Substitutions in a minibinder against a Robinsoniella HPt domain-containing protein

The target was an HPt domain-containing protein from Robinsoniella.

Target sequence: MEIKNVYEELGQENYSAVKDRFCGNEKLLEKFVKKFLLDPTYEKLEESVSAGDRQGIEINAHTLKGVAGNLGFCSLQSECAELVGCIRLDNNEQIPELFERVKSTYTNIIQVIKKLD

Starting binder sequence: QEEIEEDLKDLKDQYPVIQKQIEKVKDDPEKQKELFKNFKNIIGTLITFAQNYLENPIEEFEKIWKLPPTQEGLNSIEKYLEKMIKKVKKKSQ

Co-folded model of the target and the binder:
Amino acid sequence: MEIKNVYEELGQENYSAVKDRFCGNEKLLEKFVKKFLLDPTYEKLEESVSAGDRQGIEINAHTLKGVAGNLGFCSLQSECAELVGCIRLDNNEQIPELFERVKSTYTNIIQVIKKLD
Amino acid sequence: QEEIEEDLKDLKDQYPVIQKQIEKVKDDPEKQKELFKNFKNIIGTLITFAQNYLENPIEEFEKIWKLPPTQEGLNSIEKYLEKMIKKVKKKSQ
Repeated sequence: MEIKNVYEELGQENYSAVKDRFCGNEKLLEKFVKKFLLDPTYEKLEESVSAGDRQGIEINAHTLKGVAGNLGFCSLQSECAELVGCIRLDNNEQIPELFERVKSTYTNIIQVIKKLD
Repeated sequence: QEEIEEDLKDLKDQYPVIQKQIEKVKDDPEKQKELFKNFKNIIGTLITFAQNYLENPIEEFEKIWKLPPTQEGLNSIEKYLEKMIKKVKKKSQ
């Protein structure tokens, strides 16, 4: 599957806009999307949630938010921002539900990205 | 990993492309800021991907983030990328 078709299937940010952010370089963008498959930030977030490590949740959710925004994964970016907000507002009751949404969105993005040639 | 070193070199190779793009819009300061911000964001994303191989990655990136959208700012980014390539080489040995 070509990188353009990956973005069309994800239905997130428009492919043209993301490509322009990467200097109009389709090959560079594709390399970074493949690197996202290897990024440890989600696994660190998952570990922090399991451990109840509020500082780890905030740090890793904020980091994942930044990466998702740069790659055009808008739903993941938005859900990570909500999770960061919950930590900063000391609203711990919503963390499990918000993380399940992050996990679902992240898992879907990973499955689609794996279709790259 | 050796892949991170190669990625940093590929990103460094985009330096002339970015420099040319910024020159094309030299009369549009807002577009220059946007292009420079995009390049800084790409670097920040790579730093995140390489976080296990870098010492103080967030602190070093904050210095880059404050750089102005000028030729001097671009030169500083190029030097930063060269330093990162050297650090990653040392860590992988």

Every structure and effect described here came from a computed model of the complex, not from measurement.

The first variant put alanine in place of the binder's Ile42, and predicted binding was weaker. Ile42, on helix 2, had packed against the target's Phe22 and Phe32. The variant had no reliable pose, but a lone methyl group probably could not fill the space against those rings. The starting design remained the incumbent.

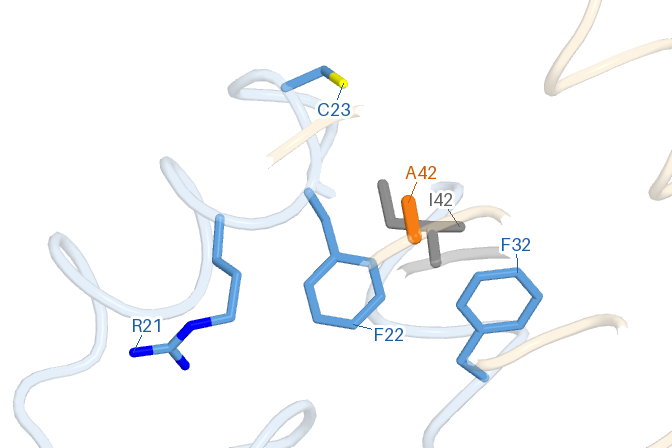
Alanine in place of Ile42 near the target's Phe22 and Phe32, with the old side chain gray, the new one orange and target residues blue. The close-ups each come from a single predicted structure, whose polar contacts are dashed; only those that persist from model to model count as bonds in the text.

Tryptophan in place of Asp7, together with leucine in place of Gln51, was strongly disfavored by the calculation. On helix 1, Asp7 had formed salt bridges with the target's Lys31 and Lys35; on helix 2, Gln51 had hydrogen-bonded to the target's Thr41 and Lys44. Neither replacement could supply the same polar chemistry. The model found no convincing placement, and either substitution could have been responsible.

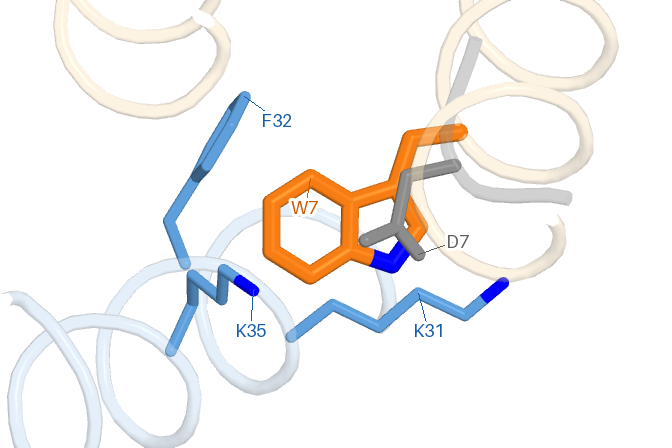
Tryptophan in place of Asp7, with the target's Lys31, Phe32 and Lys35.

Aspartate in place of Asn38 left predicted binding essentially unchanged. Both side chains, similar in size and shape, rested against the target's Arg21 from helix 2. The added negative charge yielded no salt bridge, and the incumbent kept its asparagine.

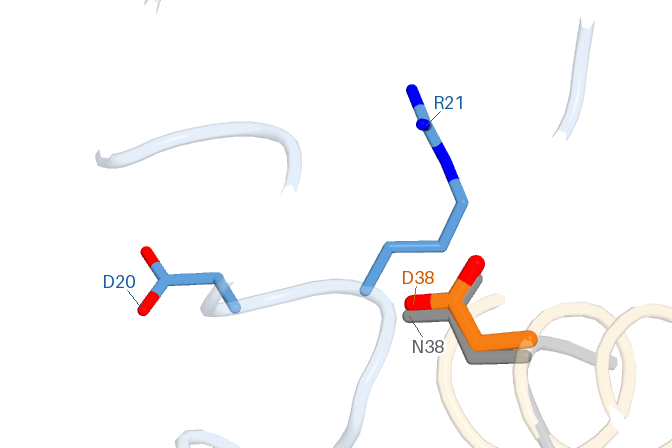
Aspartate in place of Asn38, with the target's Asp20 and Arg21.

With isoleucine in place of Thr45, the design was a poorer predicted binder. This helix 2 threonine had both packed against the target's Phe32 and hydrogen-bonded to its Asn70. Isoleucine is larger and has no hydroxyl, so crowding or the missing bond may have mattered, although the pose was too uncertain to tell.

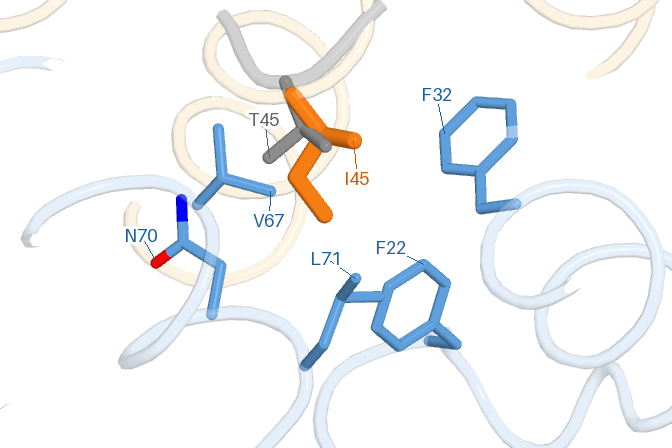
Isoleucine in place of Thr45, with target residues including Phe32, Val67 and Asn70.

Methionine in place of both Gln14 and Phe49 had no appreciable predicted effect. On helix 1, Met14 traded a hydrogen bond to the target's Asn25 for packing against its Cys23 and Leu28. On helix 2, Met49 preserved the phenylalanine's contacts with the target's Phe32, Lys35, Phe36, Asp39 and Val67. A long, flexible hydrophobic chain apparently could stand in for the ring, though opposing effects might have canceled. Neither substitution was kept.

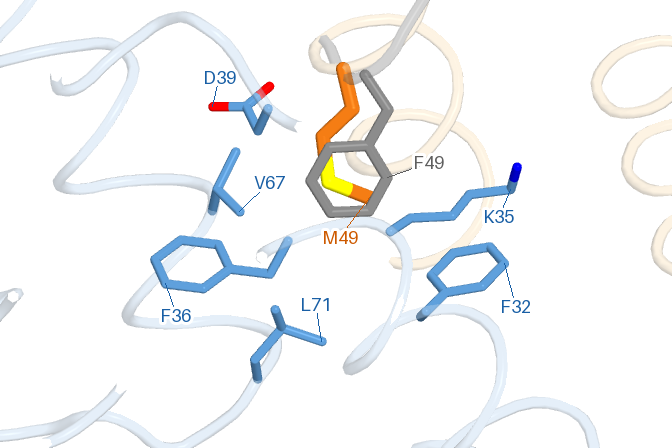
Methionine in place of Phe49, with target residues including Phe32, Phe36 and Val67.

Aspartate in place of Phe49 made predicted binding much weaker, and no dependable pose emerged. The substitution would have removed a broad nonpolar surface and put a negative charge among the target's Phe32, Phe36 and Val67, near its Asp39. The cost of drawing that charge out of water probably added to the loss of packing.

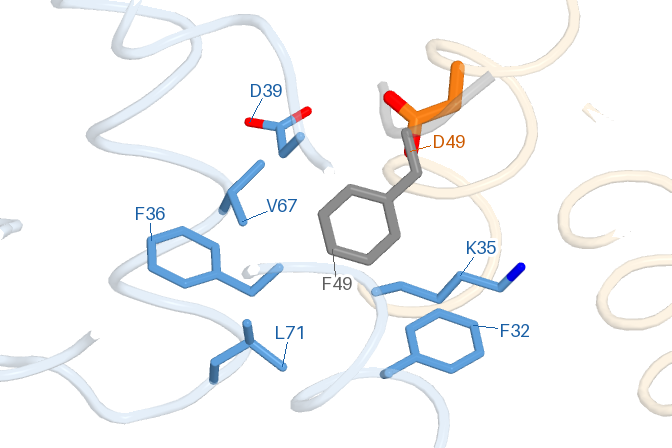
Aspartate in place of Phe49, laid onto the incumbent's pose beside the target's Phe32, Phe36 and Asp39.

For valine in place of Phe49, the predicted effect was strongly negative, again without a trustworthy pose. Being hydrophobic was evidently not enough here. Short, branched valine presumably could not span the target surface that phenylalanine and methionine had both covered.

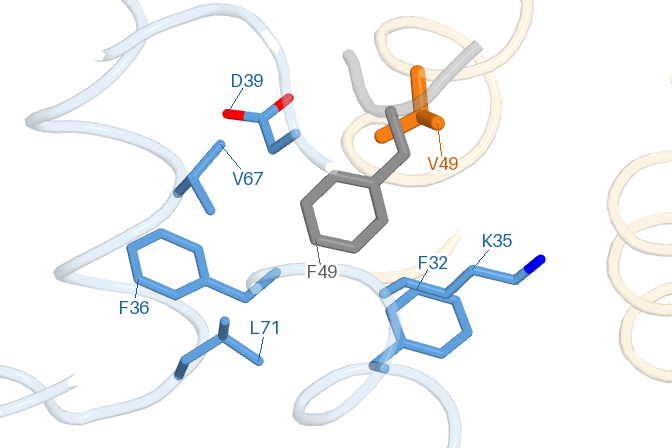
Valine in place of Phe49, laid onto the incumbent's pose beside the target's Phe32, Phe36 and Val67.

Arginine in place of the binder's Gln21 was favored by the calculation. The glutamine, on helix 1, had only grazed the target's Cys23. Arginine packed against that residue, formed a salt bridge with the target's Asp20 and hydrogen-bonded to the backbone of both. Its reach and positive charge seemed to outweigh the loss of a backbone hydrogen bond between the binder's Asn41 and the target's Asn70. This variant became the incumbent.

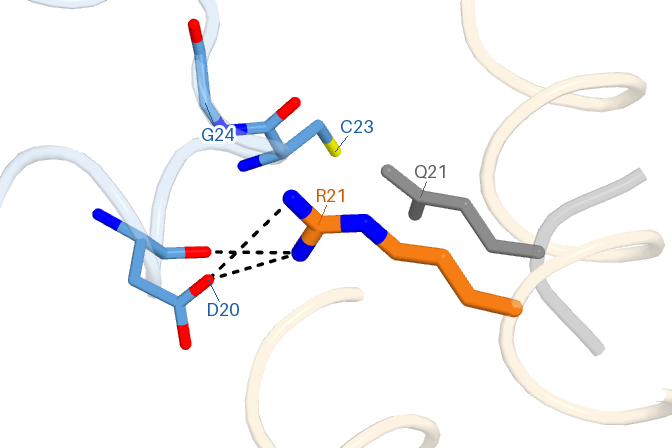
Arginine in place of Gln21, with the target's Asp20, Cys23 and Gly24.

Isoleucine in place of Asn38 gave a far poorer predicted binder, which the model could not place with confidence. Asparagine and aspartate had both lain against the target's Arg21, so a branched, nonpolar side chain may have suited that charged neighbor badly. The modest original contact did not explain the size of the loss.

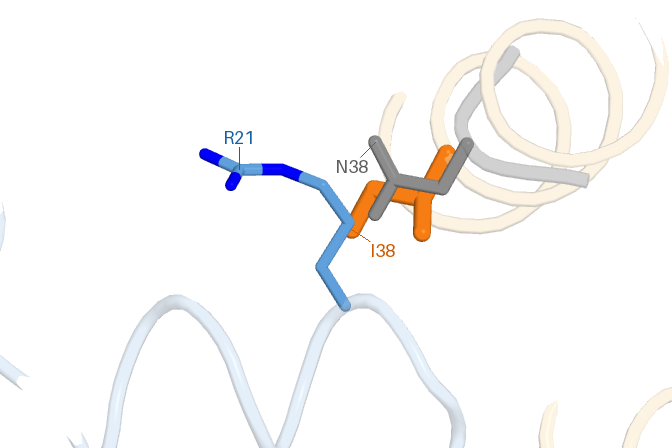
Isoleucine in place of Asn38, with the target's Arg21.

With histidine in place of Gln14, predicted binding was much stronger. In the incumbent, the glutamine had merely packed against the target's Asn25. Histidine hydrogen-bonded to Asn25 and to the backbone of the target's Phe22, while packing against both Asn25 and the target's Leu28. Its compact ring, with a flat face and polar nitrogens, appeared to suit this mixed surface. Elsewhere, the binder's Arg21 lost its bond to the target's Asp20 backbone, and Gln51 gained packing against the target's Lys44. The new incumbent carried His14 and Arg21.

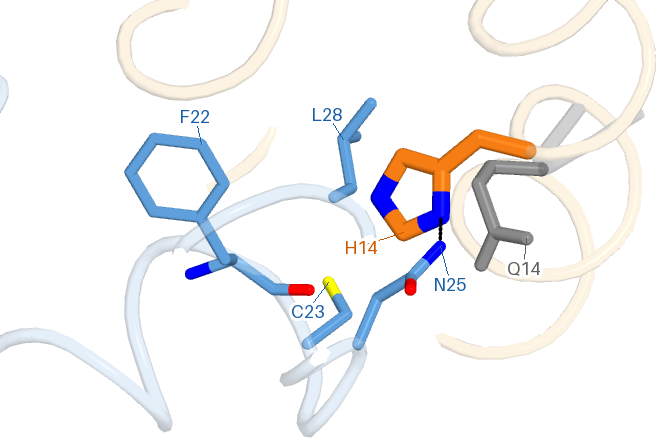
Histidine in place of Gln14, with the target's Phe22, Cys23, Asn25 and Leu28.

Tryptophan in place of Thr48, combined with glutamate in place of Gln51, had a large negative predicted effect. On helix 2, Thr48 had fitted against the target's Thr63 and Val67, where tryptophan may have been too bulky. Glutamate lacks the amide donor of Gln51, which had bonded to the target's Thr41 and Lys44, and would have brought a like charge near the target's Asp39. The pose was unreliable, and the two effects could not be separated.

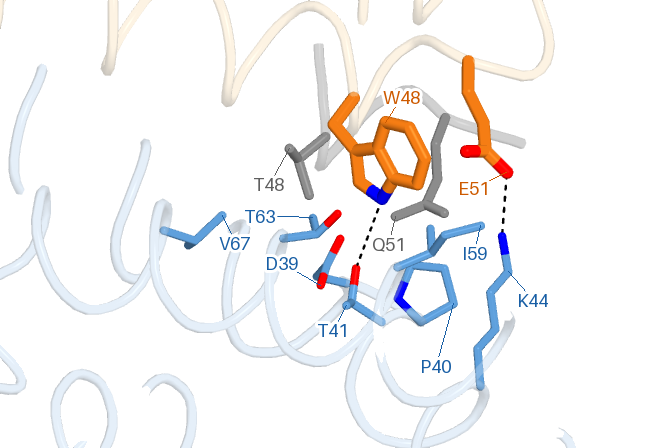
Tryptophan in place of Thr48 and glutamate in place of Gln51, with target residues including Thr41, Lys44, Thr63 and Val67.

Glycine in place of Asn41 weakened predicted binding. The asparagine had made only glancing contact with the target's Asn70, whereas glycine formed a backbone hydrogen bond to it. The binder's Arg21 also regained its bond to the target's Asp20 backbone, while Gln51 lost its packing against the target's Lys44. These exchanges offered no clear explanation; glycine's flexibility may have destabilized helix 2.

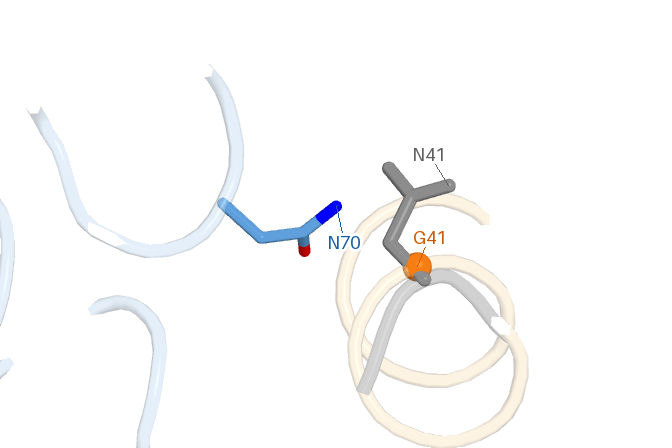
Glycine in place of Asn41, with the target's Asn70.

The calculation disfavored glycine in place of Asn56. Neither residue made lasting contact with the target from this binder loop, yet the interface shifted. The binder's Asn41 and Leu46 gained contacts, but its Arg21 lost the bond to the target's Cys23 backbone, and Thr48 and Gln51 stopped packing against the target's Thr63 and Pro40, respectively. A looser loop may have altered how the helices were presented.

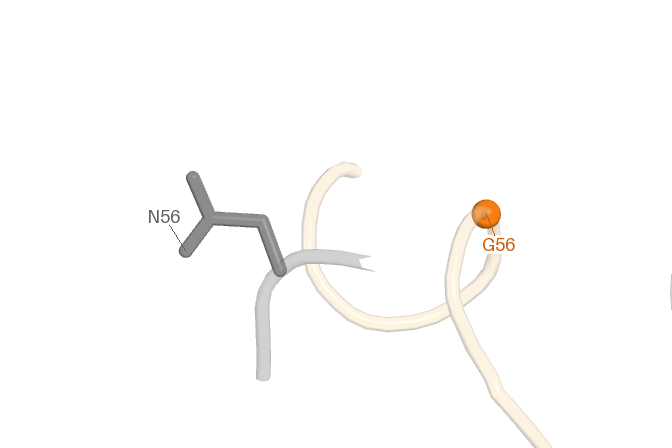
Glycine in place of Asn56, with the old binder laid onto the new pose and no target residue close enough to draw.

Aspartate in place of Asn41 was about neutral in the calculation. Like asparagine, it just brushed the target's Asn70, so the new charge seemed to have little to act on. The incumbent stood.

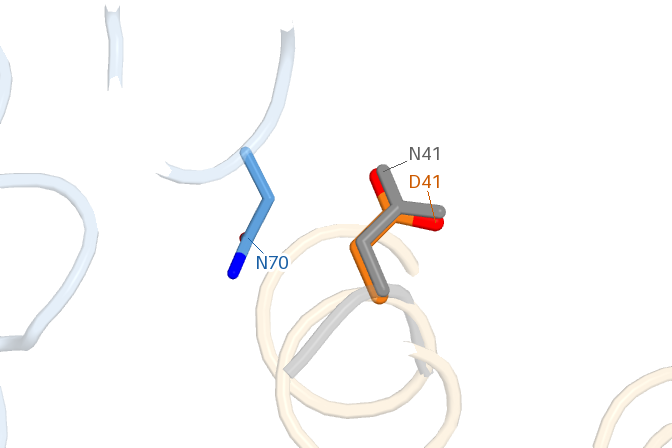
Aspartate in place of Asn41, with the target's Asn70.

Predicted binding was far weaker with tyrosine in place of His14 and valine in place of Phe49, and no credible pose was found. Tyrosine lacks the ring nitrogens available to histidine for bonding with the target's Phe22 backbone and Asn25. However, Val49 alone had already caused a large predicted loss, so this variant revealed little about tyrosine.

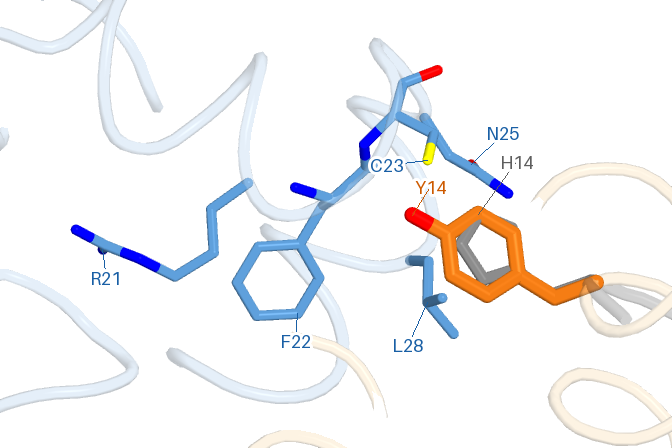
Tyrosine in place of His14, with target residues including Phe22, Asn25 and Leu28.

Phenylalanine in place of Leu11 produced a poorer predicted binder. The ring packed against the target's Leu28, which this helix 1 leucine had scarcely reached, and the binder's Ile4 met the target's Lys35. Meanwhile, the binder's Arg21 switched its backbone partner from the target's Cys23 to Asp20, and Gln51 lost packing against the target's Lys44. The added bulk may have nudged the binder out of its preferred position.

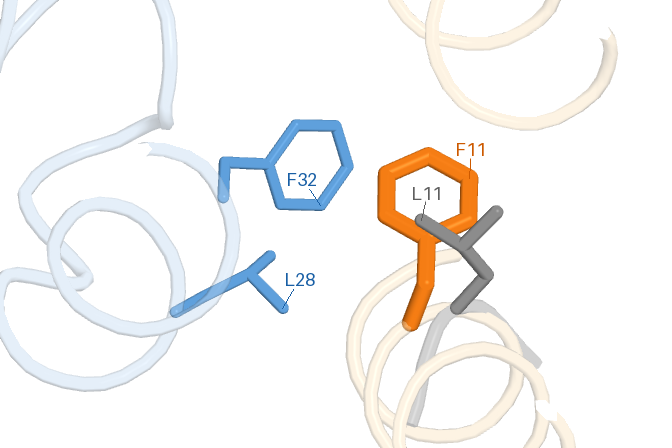
Phenylalanine in place of Leu11, with the target's Leu28 and Phe32.

Leucine in place of Ile4, together with valine in place of Thr48, had a positive predicted effect. Position 4, on helix 1, had no persistent target contact before or after. Val48 kept the packing against the target's Thr63 and Val67, with a methyl where threonine had a hydroxyl. The binder's Leu11 now reached the target's Phe32, and Asn52 met the target's Pro40. Valine may have matched its nonpolar contact better, or leucine may have steadied its helix; neither was tested alone. Both entered the incumbent.

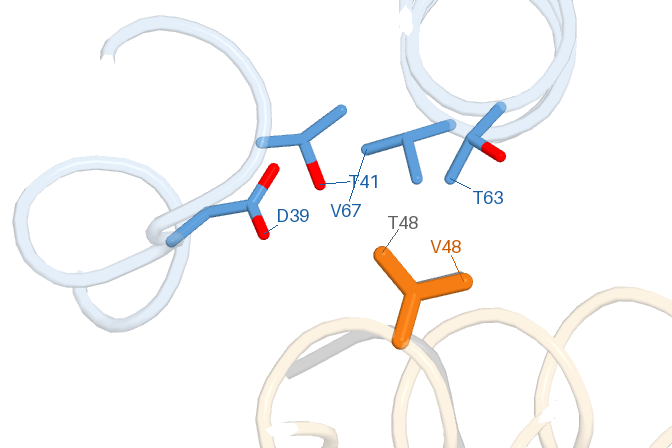
Valine in place of Thr48, with the target's Asp39, Thr41, Thr63 and Val67.

Proline in place of Leu11 was heavily disfavored by the calculation and left the pose uncertain. Leucine had packed against the target's Leu28 and Phe32. Proline has less reach and no backbone hydrogen to donate, so it probably disrupted helix 1 as well as that packing.

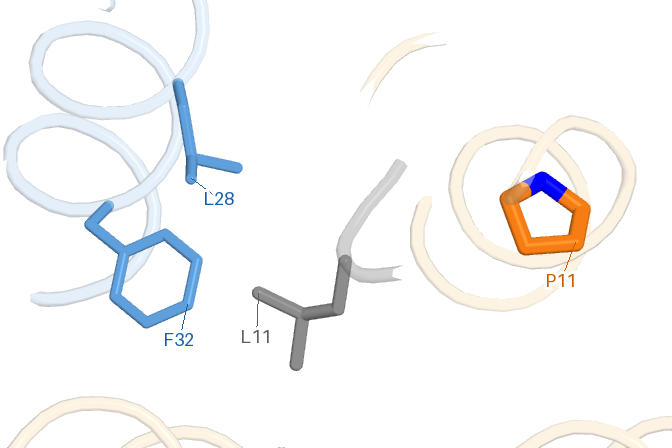
Proline in place of Leu11, laid onto the incumbent's pose beside the target's Leu28 and Phe32.

The best design overall carried Leu4, His14, Arg21 and Val48. It was a far better predicted binder than the starting design, with a confidently modelled interface.

Final binder sequence: QEELEEDLKDLKDHYPVIQKRIEKVKDDPEKQKELFKNFKNIIGTLIVFAQNYLENPIEEFEKIWKLPPTQEGLNSIEKYLEKMIKKVKKKSQ

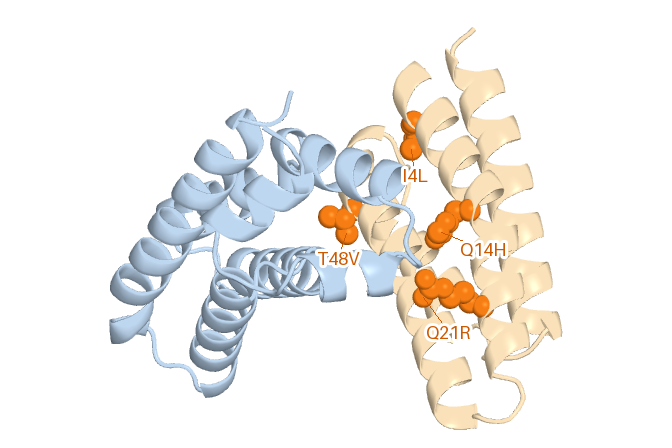
The whole final complex, with the target pale blue, the binder pale orange and side chains that differ from the start as orange spheres.

Taken together, the predictions favored well-fitted hydrophobic side chains over the target's Phe22, Leu28, Phe32, Phe36 and Val67. On the binder, that meant leucine at 11, isoleucine at 42 and a long nonpolar residue at 49, either phenylalanine or possibly methionine. Threonine at 45 joined this packing to a hydrogen bond with the target's Asn70, and compact valine suited 48, with its credit shared with Leu4.

Around that core, the calculation favored histidine at 14 for the target's Phe22 backbone and Asn25, and arginine at 21 for its Asp20 and Cys23. The binder's Glu3, Asp7 and Asp10 complemented the target's Lys31 and Lys35, while Gln51 and Asn52 provided hydrogen bonds around the target's Thr41 and Lys44, though none of these was tested singly. Binder positions 38 and 41 tolerated asparagine or aspartate.

The predictions argued against shortening the side chains at 42 or 49, putting a negative charge at 49, and using isoleucine at 38 or 45, phenylalanine or proline at 11, or glycine at 41 or 56. Tryptophan at 7 or 48 remained suspect, having appeared only alongside a substitution of Gln51.